# Substitutions in a minibinder for a MarR family regulator

A lone tryptophan near the target's C-terminus marks one end of a largely helical site rich in methionine, leucine and phenylalanine. The target is a MarR family transcriptional regulator from Flavobacterium, and the binder is a 75-residue minibinder that meets it with two helices. Nothing here was measured: structures and outcomes alike are computed predictions.

Target: MPVQLSDKKLELIEELGMHFEKSGMQPAASRIFALLMISDQGELSFEDIYGILNMSKSAASNSINFLIASDQVDFITKPGERKRYFRCKLKSLKEGVQKMLESMDVFNSILKKVLEQRAEETEEFNKGLEDVVSYLDFMKMELPALFLKWENLKK

Starting binder: SEEKEELIEAFKQRLEKFDRVMERAIELLEALAEEAGESSDEESESFYEAARKEAISFRQEFVSQMVLLIFVMEQ

Computed backbone of the complex, before any changes:
Amino acid sequence: MPVQLSDKKLELIEELGMHFEKSGMQPAASRIFALLMISDQGELSFEDIYGILNMSKSAASNSINFLIASDQVDFITKPGERKRYFRCKLKSLKEGVQKMLESMDVFNSILKKVLEQRAEETEEFNKGLEDVVSYLDFMKMELPALFLKWENLKK
Amino acid sequence: SEEKEELIEAFKQRLEKFDRVMERAIELLEALAEEAGESSDEESESFYEAARKEAISFRQEFVSQMVLLIFVMEQ
Repeated sequence: MPVQLSDKKLELIEELGMHFEKSGMQPAASRIFALLMISDQGELSFEDIYGILNMSKSAASNSINFLIASDQVDFITKPGERKRYFRCKLKSLKEGVQKMLESMDVFNSILKKVLEQRAEETEEFNKGLEDVVSYLDFMKMELPALFLKWENLKK
Repeated sequence: SEEKEELIEAFKQRLEKFDRVMERAIELLEALAEEAGESSDEESESFYEAARKEAISFRQEFVSQMVLLIFVMEQ
């Protein structure tokens, strides 16, 4: 018997999946990630995944492999079973924020190197890149501030 | 609570703008790589293309983490 989801959860999967897809994630991987995120069980077998989402085995396998390689999904096995149960690799919210800031610092340093090579070159491109750097610098300050406010609201 | 909802909205607004900013960054880096390629500046072309690929990866990672964070906050 395939696992049943409510219509509300199916709508949420599609909504979350569209956000992931818009950022560049492939459509199948986006829906699998969203499904694992909202699943009440916290983990699902390969058969559950392609069954619930009505996708081909190859699409599901390729997408799950992508999600594992990008450190967004892992799996467990249960005693006496060879079957894998996949789940979102949930880190603490604080750890997640720290990783976002680290990735942002790395990318912003790359942009600053681009700007160094282009000193006094085409003003239009440099201005565009400078605006990106400025926003990322703002976010470096803003994300920790917002997260601290969130932590203070938790009792 | 109103404070919780306002804070979640602030995260959503930051995510929306981040996504637009990164789309622009990717467009700019693509244009720089094309310009370098047209000038036969293979070293610069490779540098800008690497930066473009990093921007794409960073955008995907950041959006995924922020969407997850917002989802947890809404529960």

All substitutions are in the binder. Each variant is compared with the template, the best design so far, and its substitutions carry forward only if it becomes the new template.

## K17N/F58H/R59Q

Q: Binder K17 on helix 1 touches target Y135. On helix 2, F58 lies against target S103, M104, F107 and L136, and R59 grazes target K22 and S23. Is K17N/F58H/R59Q deleterious to binding?

A: No, it is predicted to be neutral. N17 keeps its partner, and Q59 has no lasting contact. H58 loses target L136 but hydrogen-bonds to S103, which may compensate.

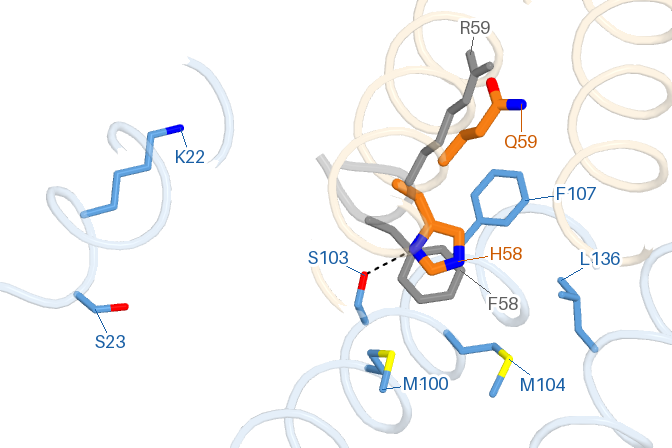
F58H and R59Q (old side chains gray, new orange) are shown with target K22, S23, S103, F107 and L136 (blue). Here and below, any dashes link polar atoms that lie close in one sampled model; the description keeps to bonds found in a majority of the models.

## L7I

Q: Binder L7, early in helix 1, rests on target L146, K149 and W150. Does L7I leave affinity intact?

A: Yes, predicted affinity is intact. I7 trades target L146 for L153, so this patch seems to accept either aliphatic shape.

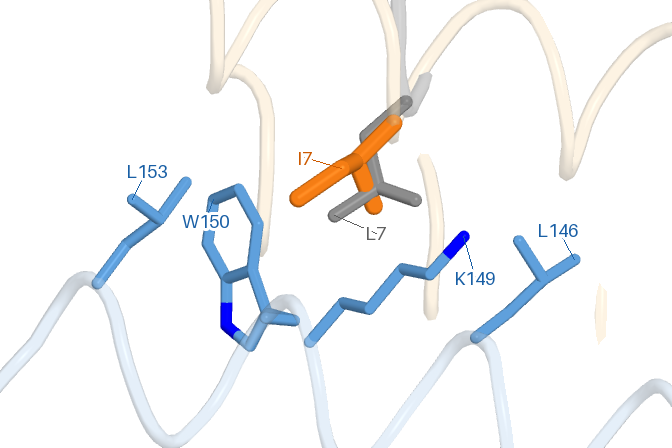
L7I is shown with target L146, K149, W150 and L153.

## M66L

Q: Binder M66 on helix 2 contacts target L143. Is binding preserved in the M66L variant?

A: Yes, it is essentially preserved in the model. L66 meets target M100 instead, apparently an even exchange of nonpolar partners.

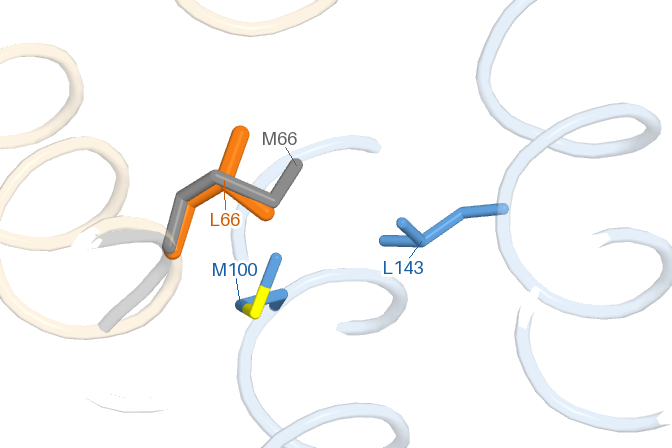
M66L is shown with target M100 and L143.

## K17D/F58Y/E61S

Q: Binder K17 touches target Y135, binder F58 covers the patch around target F107, and binder E61 hydrogen-bonds to target S103. What does K17D/F58Y/E61S do to target engagement?

A: The prediction is no real change. D17 still touches target Y135, Y58 loses target L136, and S61 gives up the hydrogen bond. Neither that bond nor a positive charge at 17 seems essential.

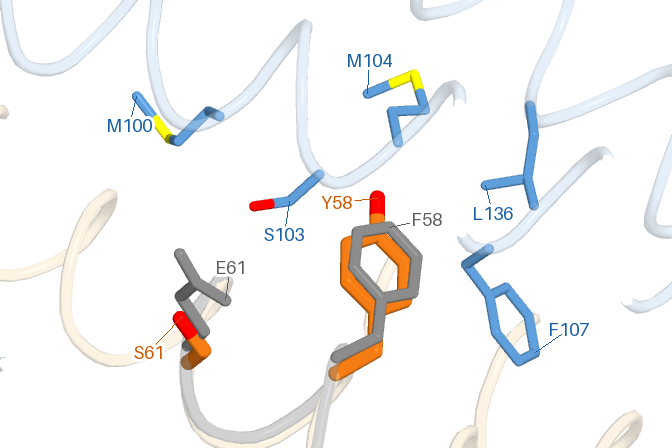
F58Y and E61S are shown with target S103, M104, F107 and L136.

## E3T/L7I/L28Q

Q: Along helix 1, E3 touches target L153, L7 adjoins target W150, and L28 meets target F125, G128 and L129. Would E3T/L7I/L28Q be preferred over the template?

A: No; neither is predicted to bind better. T3 only grazes target L153, which I7 now reaches. Q28 keeps leucine's partners and hydrogen-bonds to the backbone of target F125, perhaps offsetting its greater polarity.

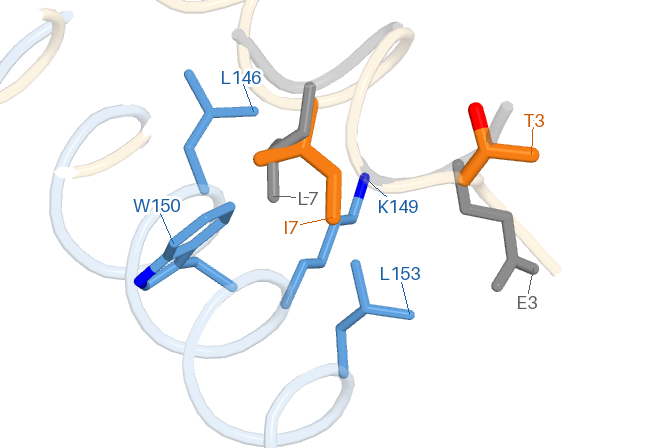
L7I and E3T are shown with target L146, K149, W150 and L153.

## R24L

Q: Binder R24 on helix 1 has no persistent contact with the target. Is R24L deleterious to binding?

A: No, the computed effect is neutral. L24 reaches target V132, but this contact may be too peripheral to matter.

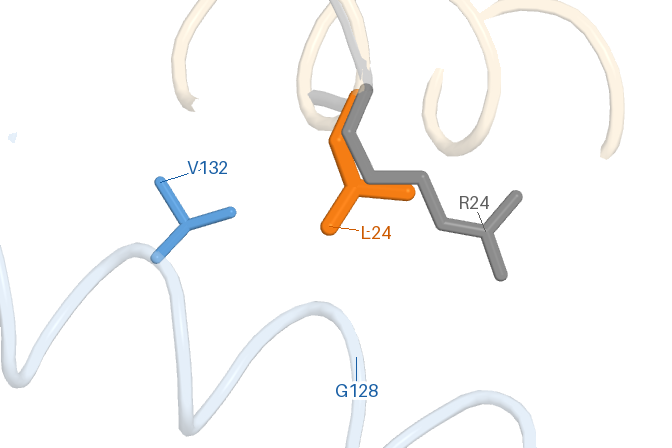
R24L is shown with target G128 and V132.

## V21T/V67T/L69I

Q: On helix 1, V21 touches target V132 and Y135. On helix 2, V67 meets target F20, and L69 meets target L93 and F147. Does V21T/V67T/L69I leave affinity unchanged?

A: No, predicted affinity actually increases, and this variant becomes the template. T21 keeps valine's partners, while I69 holds target L93 and trades F147 for G96. T67 stays on target F20 and adds a hydrogen bond to H19. Threonine offers valine's shape with a hydroxyl, which plausibly suits a histidine beside a nonpolar patch, but no single substitution can be credited.

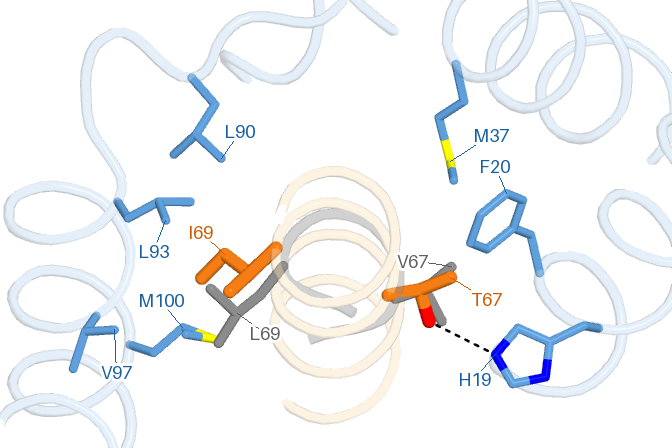
L69I and V67T are shown with target H19, F20, L93 and V97.

## Q60L

Q: Binder Q60 on helix 2 lies against target G24 and M25 and hydrogen-bonds to target Q72. Is binding preserved in the Q60L variant?

A: No, predicted binding is reduced. L60 retains only target M25, and the hydrogen bonds from binder S64 to target Q72 and binder T67 to target H19 also vanish. Leucine may fit poorly beside the glycine and disturb its neighbours.

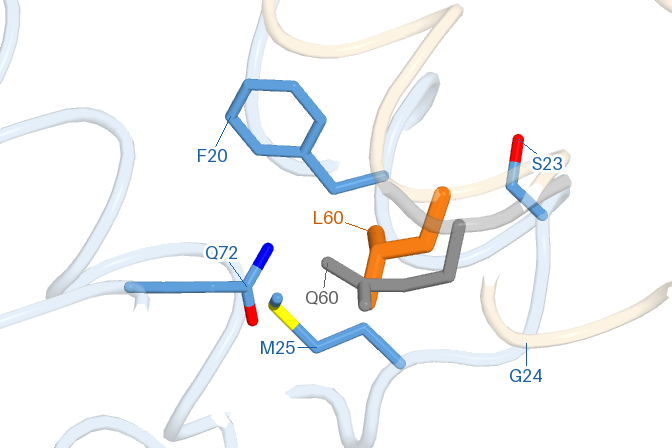
Q60L is shown with target G24, M25 and Q72.

## F58Y

Q: Binder F58 now touches target S103, M104 and F107. What does F58Y alone mean for target engagement?

A: Probably no change, according to the model. Y58 keeps the same partners, suggesting that the ring does the work and the hydroxyl adds little.

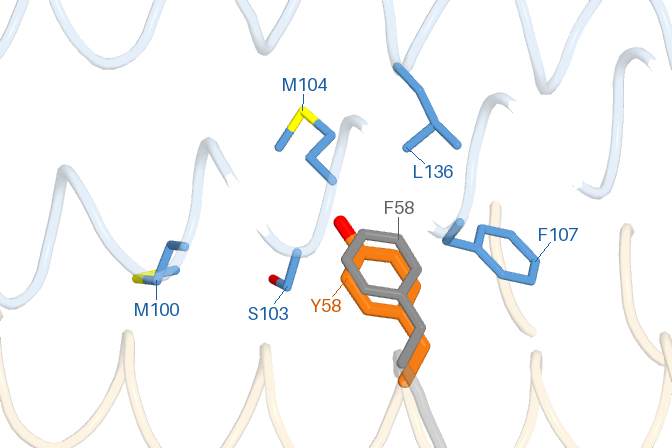
F58Y is shown with target S103, M104 and F107.

## L7Q/L29E/F58W

Q: Binder L7 touches target K149, W150 and L153, binder L29 on helix 1 meets target L111 and V114, and binder F58 adjoins target F107. Would L7Q/L29E/F58W be preferred over the template?

A: No, the template is predicted to bind far better. The variant cannot be placed reliably on the target, so its contacts offer no explanation. Polar groups on nonpolar patches, an oversized ring, or both could be responsible.

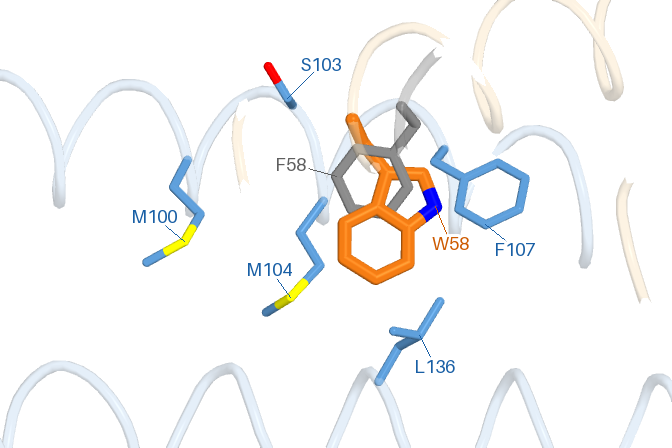
F58W is shown with target S103, M104 and F107.

## Q60I

Q: Binder Q60 contacts target G24 and M25, with a hydrogen bond to target Q72. Is Q60I deleterious to binding?

A: No; it is predicted to be advantageous, and I60 joins the template. Isoleucine gives up the hydrogen bond but, unlike leucine, keeps both target G24 and M25. The contacts alone do not explain the gain, though a nonpolar side chain branching close to the backbone may fit this loop more snugly.

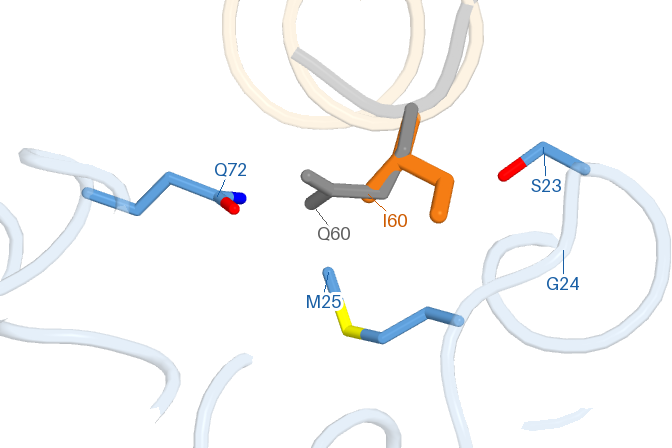
Q60I is shown with target S23, G24, M25 and Q72.

## A51V/S64M/Q65S

Q: On helix 2, A51 grazes target F107, I110 and V114. Binder S64 touches target F20 and F33 and hydrogen-bonds to Q72, while binder Q65 meets target M100. Does A51V/S64M/Q65S leave affinity intact?

A: Yes, computed affinity is intact. V51 settles on target I110 and V114, M64 adds target M25, and S65 takes over the bond to target Q72. Other binder residues lose contact with target I110, K113 and V114, possibly cancelling the gains.

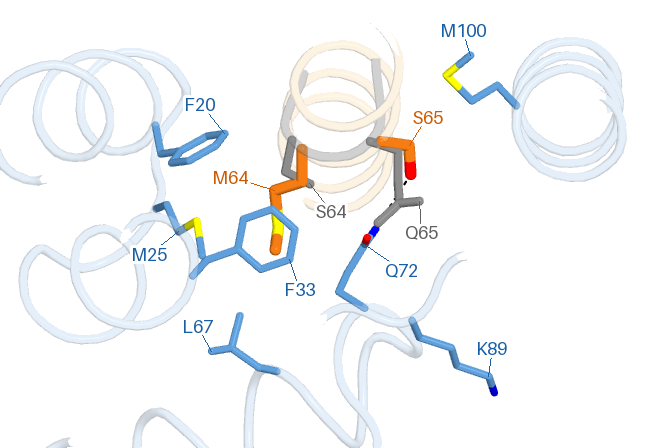
S64M and Q65S are shown with target F20, M25, F33, Q72 and M100.

## A31I

Q: Binder A31, late in helix 1, touches target F125. Is binding preserved in the A31I variant?

A: Yes, predicted binding is essentially preserved. I31 has the same partner, so the extra bulk seems to find little more to cover.

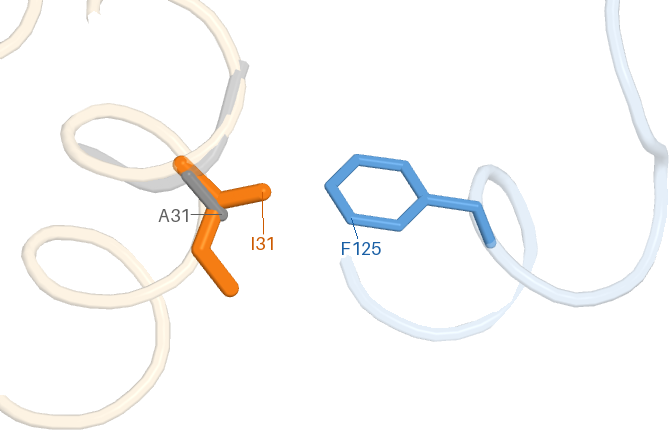
A31I is shown with target F125.

## I60T

Q: Binder I60 rests on target G24 and M25. What is the consequence of I60T for target engagement?

A: Weaker engagement is predicted. T60 hydrogen-bonds to the backbone of target S23 but loses G24, as leucine did. Threonine branches like isoleucine, so branching alone appears insufficient without nonpolar coverage of the loop.

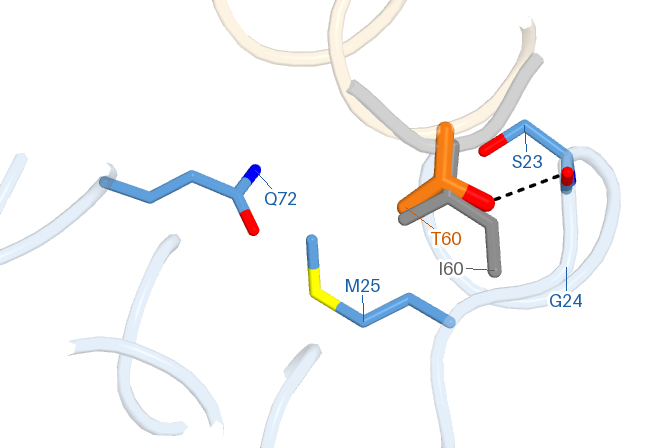
I60T is shown with target S23, G24 and M25.

## F62V/Q65L/T67L

Q: On helix 2, F62 spans target M100, M139 and L143. Binder Q65 touches target M100, and binder T67 meets target F20 and M37 while hydrogen-bonding to H19. Would F62V/Q65L/T67L be preferred over the template?

A: No, the template is expected to bind far better. V62 reaches only target M100, L65 adds target G96 and V97, and L67 meets target L16 and H19 without the hydrogen bond. Losing the ring and the hydroxyl may outweigh the new packing, though the effects cannot be separated.

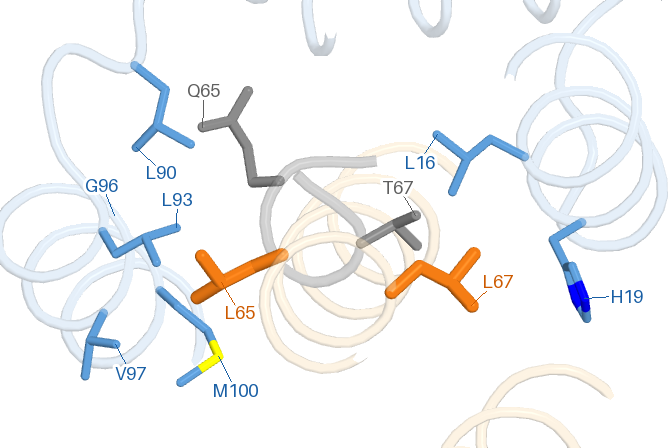
Q65L and T67L are shown with target L16, H19, G96, V97 and M100.

## F11L

Q: Binder F11 on helix 1 lies against target L143, L146 and F147. Is F11L deleterious to binding?

A: No, it is modelled as neutral. L11 keeps only target L146, but binder K4 and I8 pick up target W150, which may make up the difference.

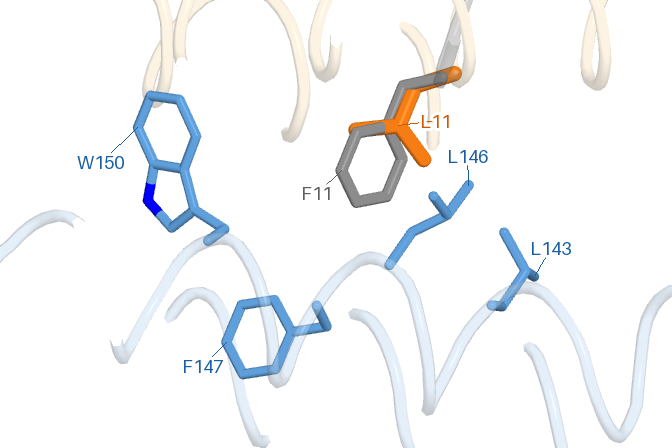
F11L is shown with target L143, L146, F147 and W150.

## A10R

Q: Binder A10 on helix 1 touches target L146. Does A10R leave affinity intact?

A: Yes, predicted affinity holds. R10 keeps that contact and forms a salt bridge with target E142, but repulsion from nearby target K149 may cancel the benefit.

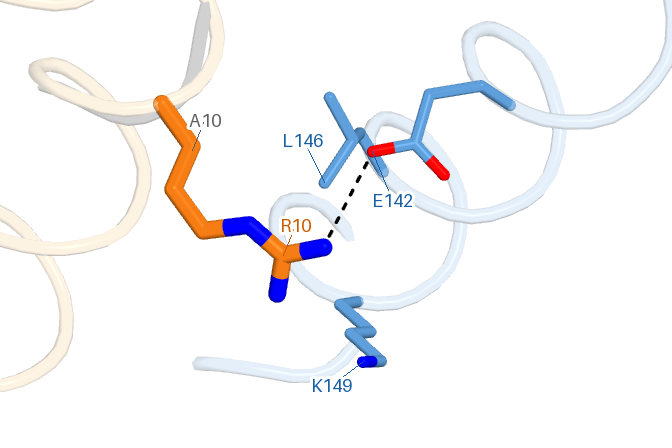
A10R is shown with target E142, L146 and K149.

## L7E/F18Y/M66I

Q: Binder L7 touches target K149, W150 and L153, binder F18 on helix 1 meets target L136, and binder M66 now rests on target M100. Is binding preserved in the L7E/F18Y/M66I variant?

A: No, computed binding is reduced. E7 forms a salt bridge with target K149 but leaves W150. Y18 shifts to target Y135 and M139, and I66 adds target F147. Losing leucine against the tryptophan is a plausible cost, but the other substitutions may contribute.

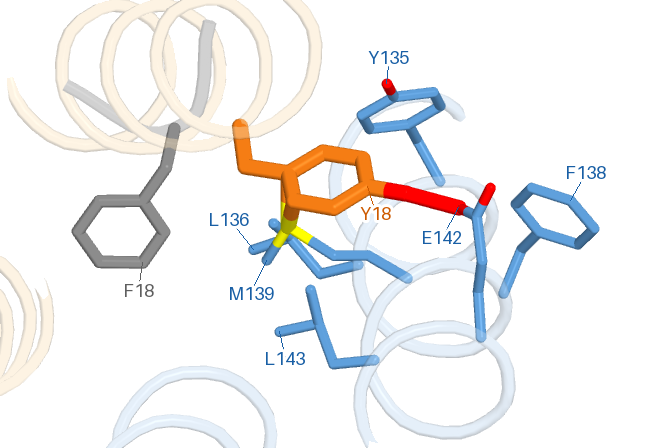
F18Y is shown with target Y135, L136 and M139.

## V21T/Q60I/V67T/L69I and what the target wants

The best design carries V21T/Q60I/V67T/L69I. It is predicted to bind far better than the starting binder, and its interface is modelled with confidence.

Final binder: SEEKEELIEAFKQRLEKFDRTMERAIELLEALAEEAGESSDEESESFYEAARKEAISFRIEFVSQMTLIIFVMEQ

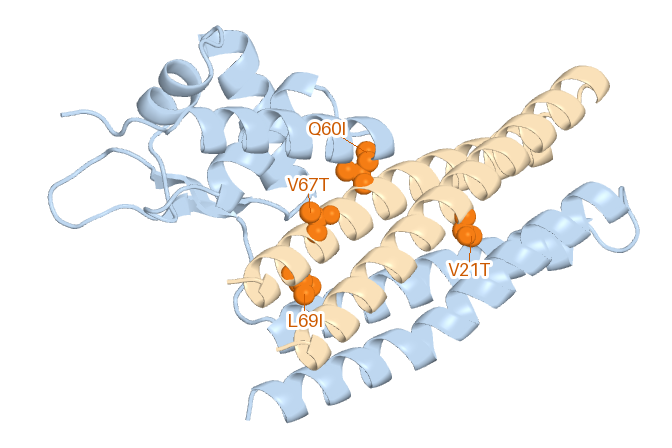
The final complex is shown with the target pale blue, the binder pale orange and the side chains that differ from the start as orange spheres.

The predictions favor a long, mostly nonpolar face. On helix 1, it includes leucine or isoleucine at 7 against target W150, F18 against target L136, and L29 against target V114, with R14 adding a salt bridge to target E142. On helix 2, it includes a ring at 58 beside target F107, where phenylalanine, tyrosine and histidine all appear acceptable, and F62 across target M100, M139 and L143.

The clearest preference is for isoleucine at binder position 60, against target G24 and M25. The predictions also favor T21, T67 and I69 as a set, with T67 offering a hydroxyl to target H19 and I69 lying against target L90, L93, G96 and V97.

They argue against leucine or threonine at 60. Less certainly, because these changes came in groups, they disfavor glutamine or glutamate at 7, tyrosine at 18, glutamate at 29, tryptophan at 58, valine at 62, and leucine at 65 or 67. An extra contact or salt bridge, as at 24 or 10, does not by itself improve predicted binding.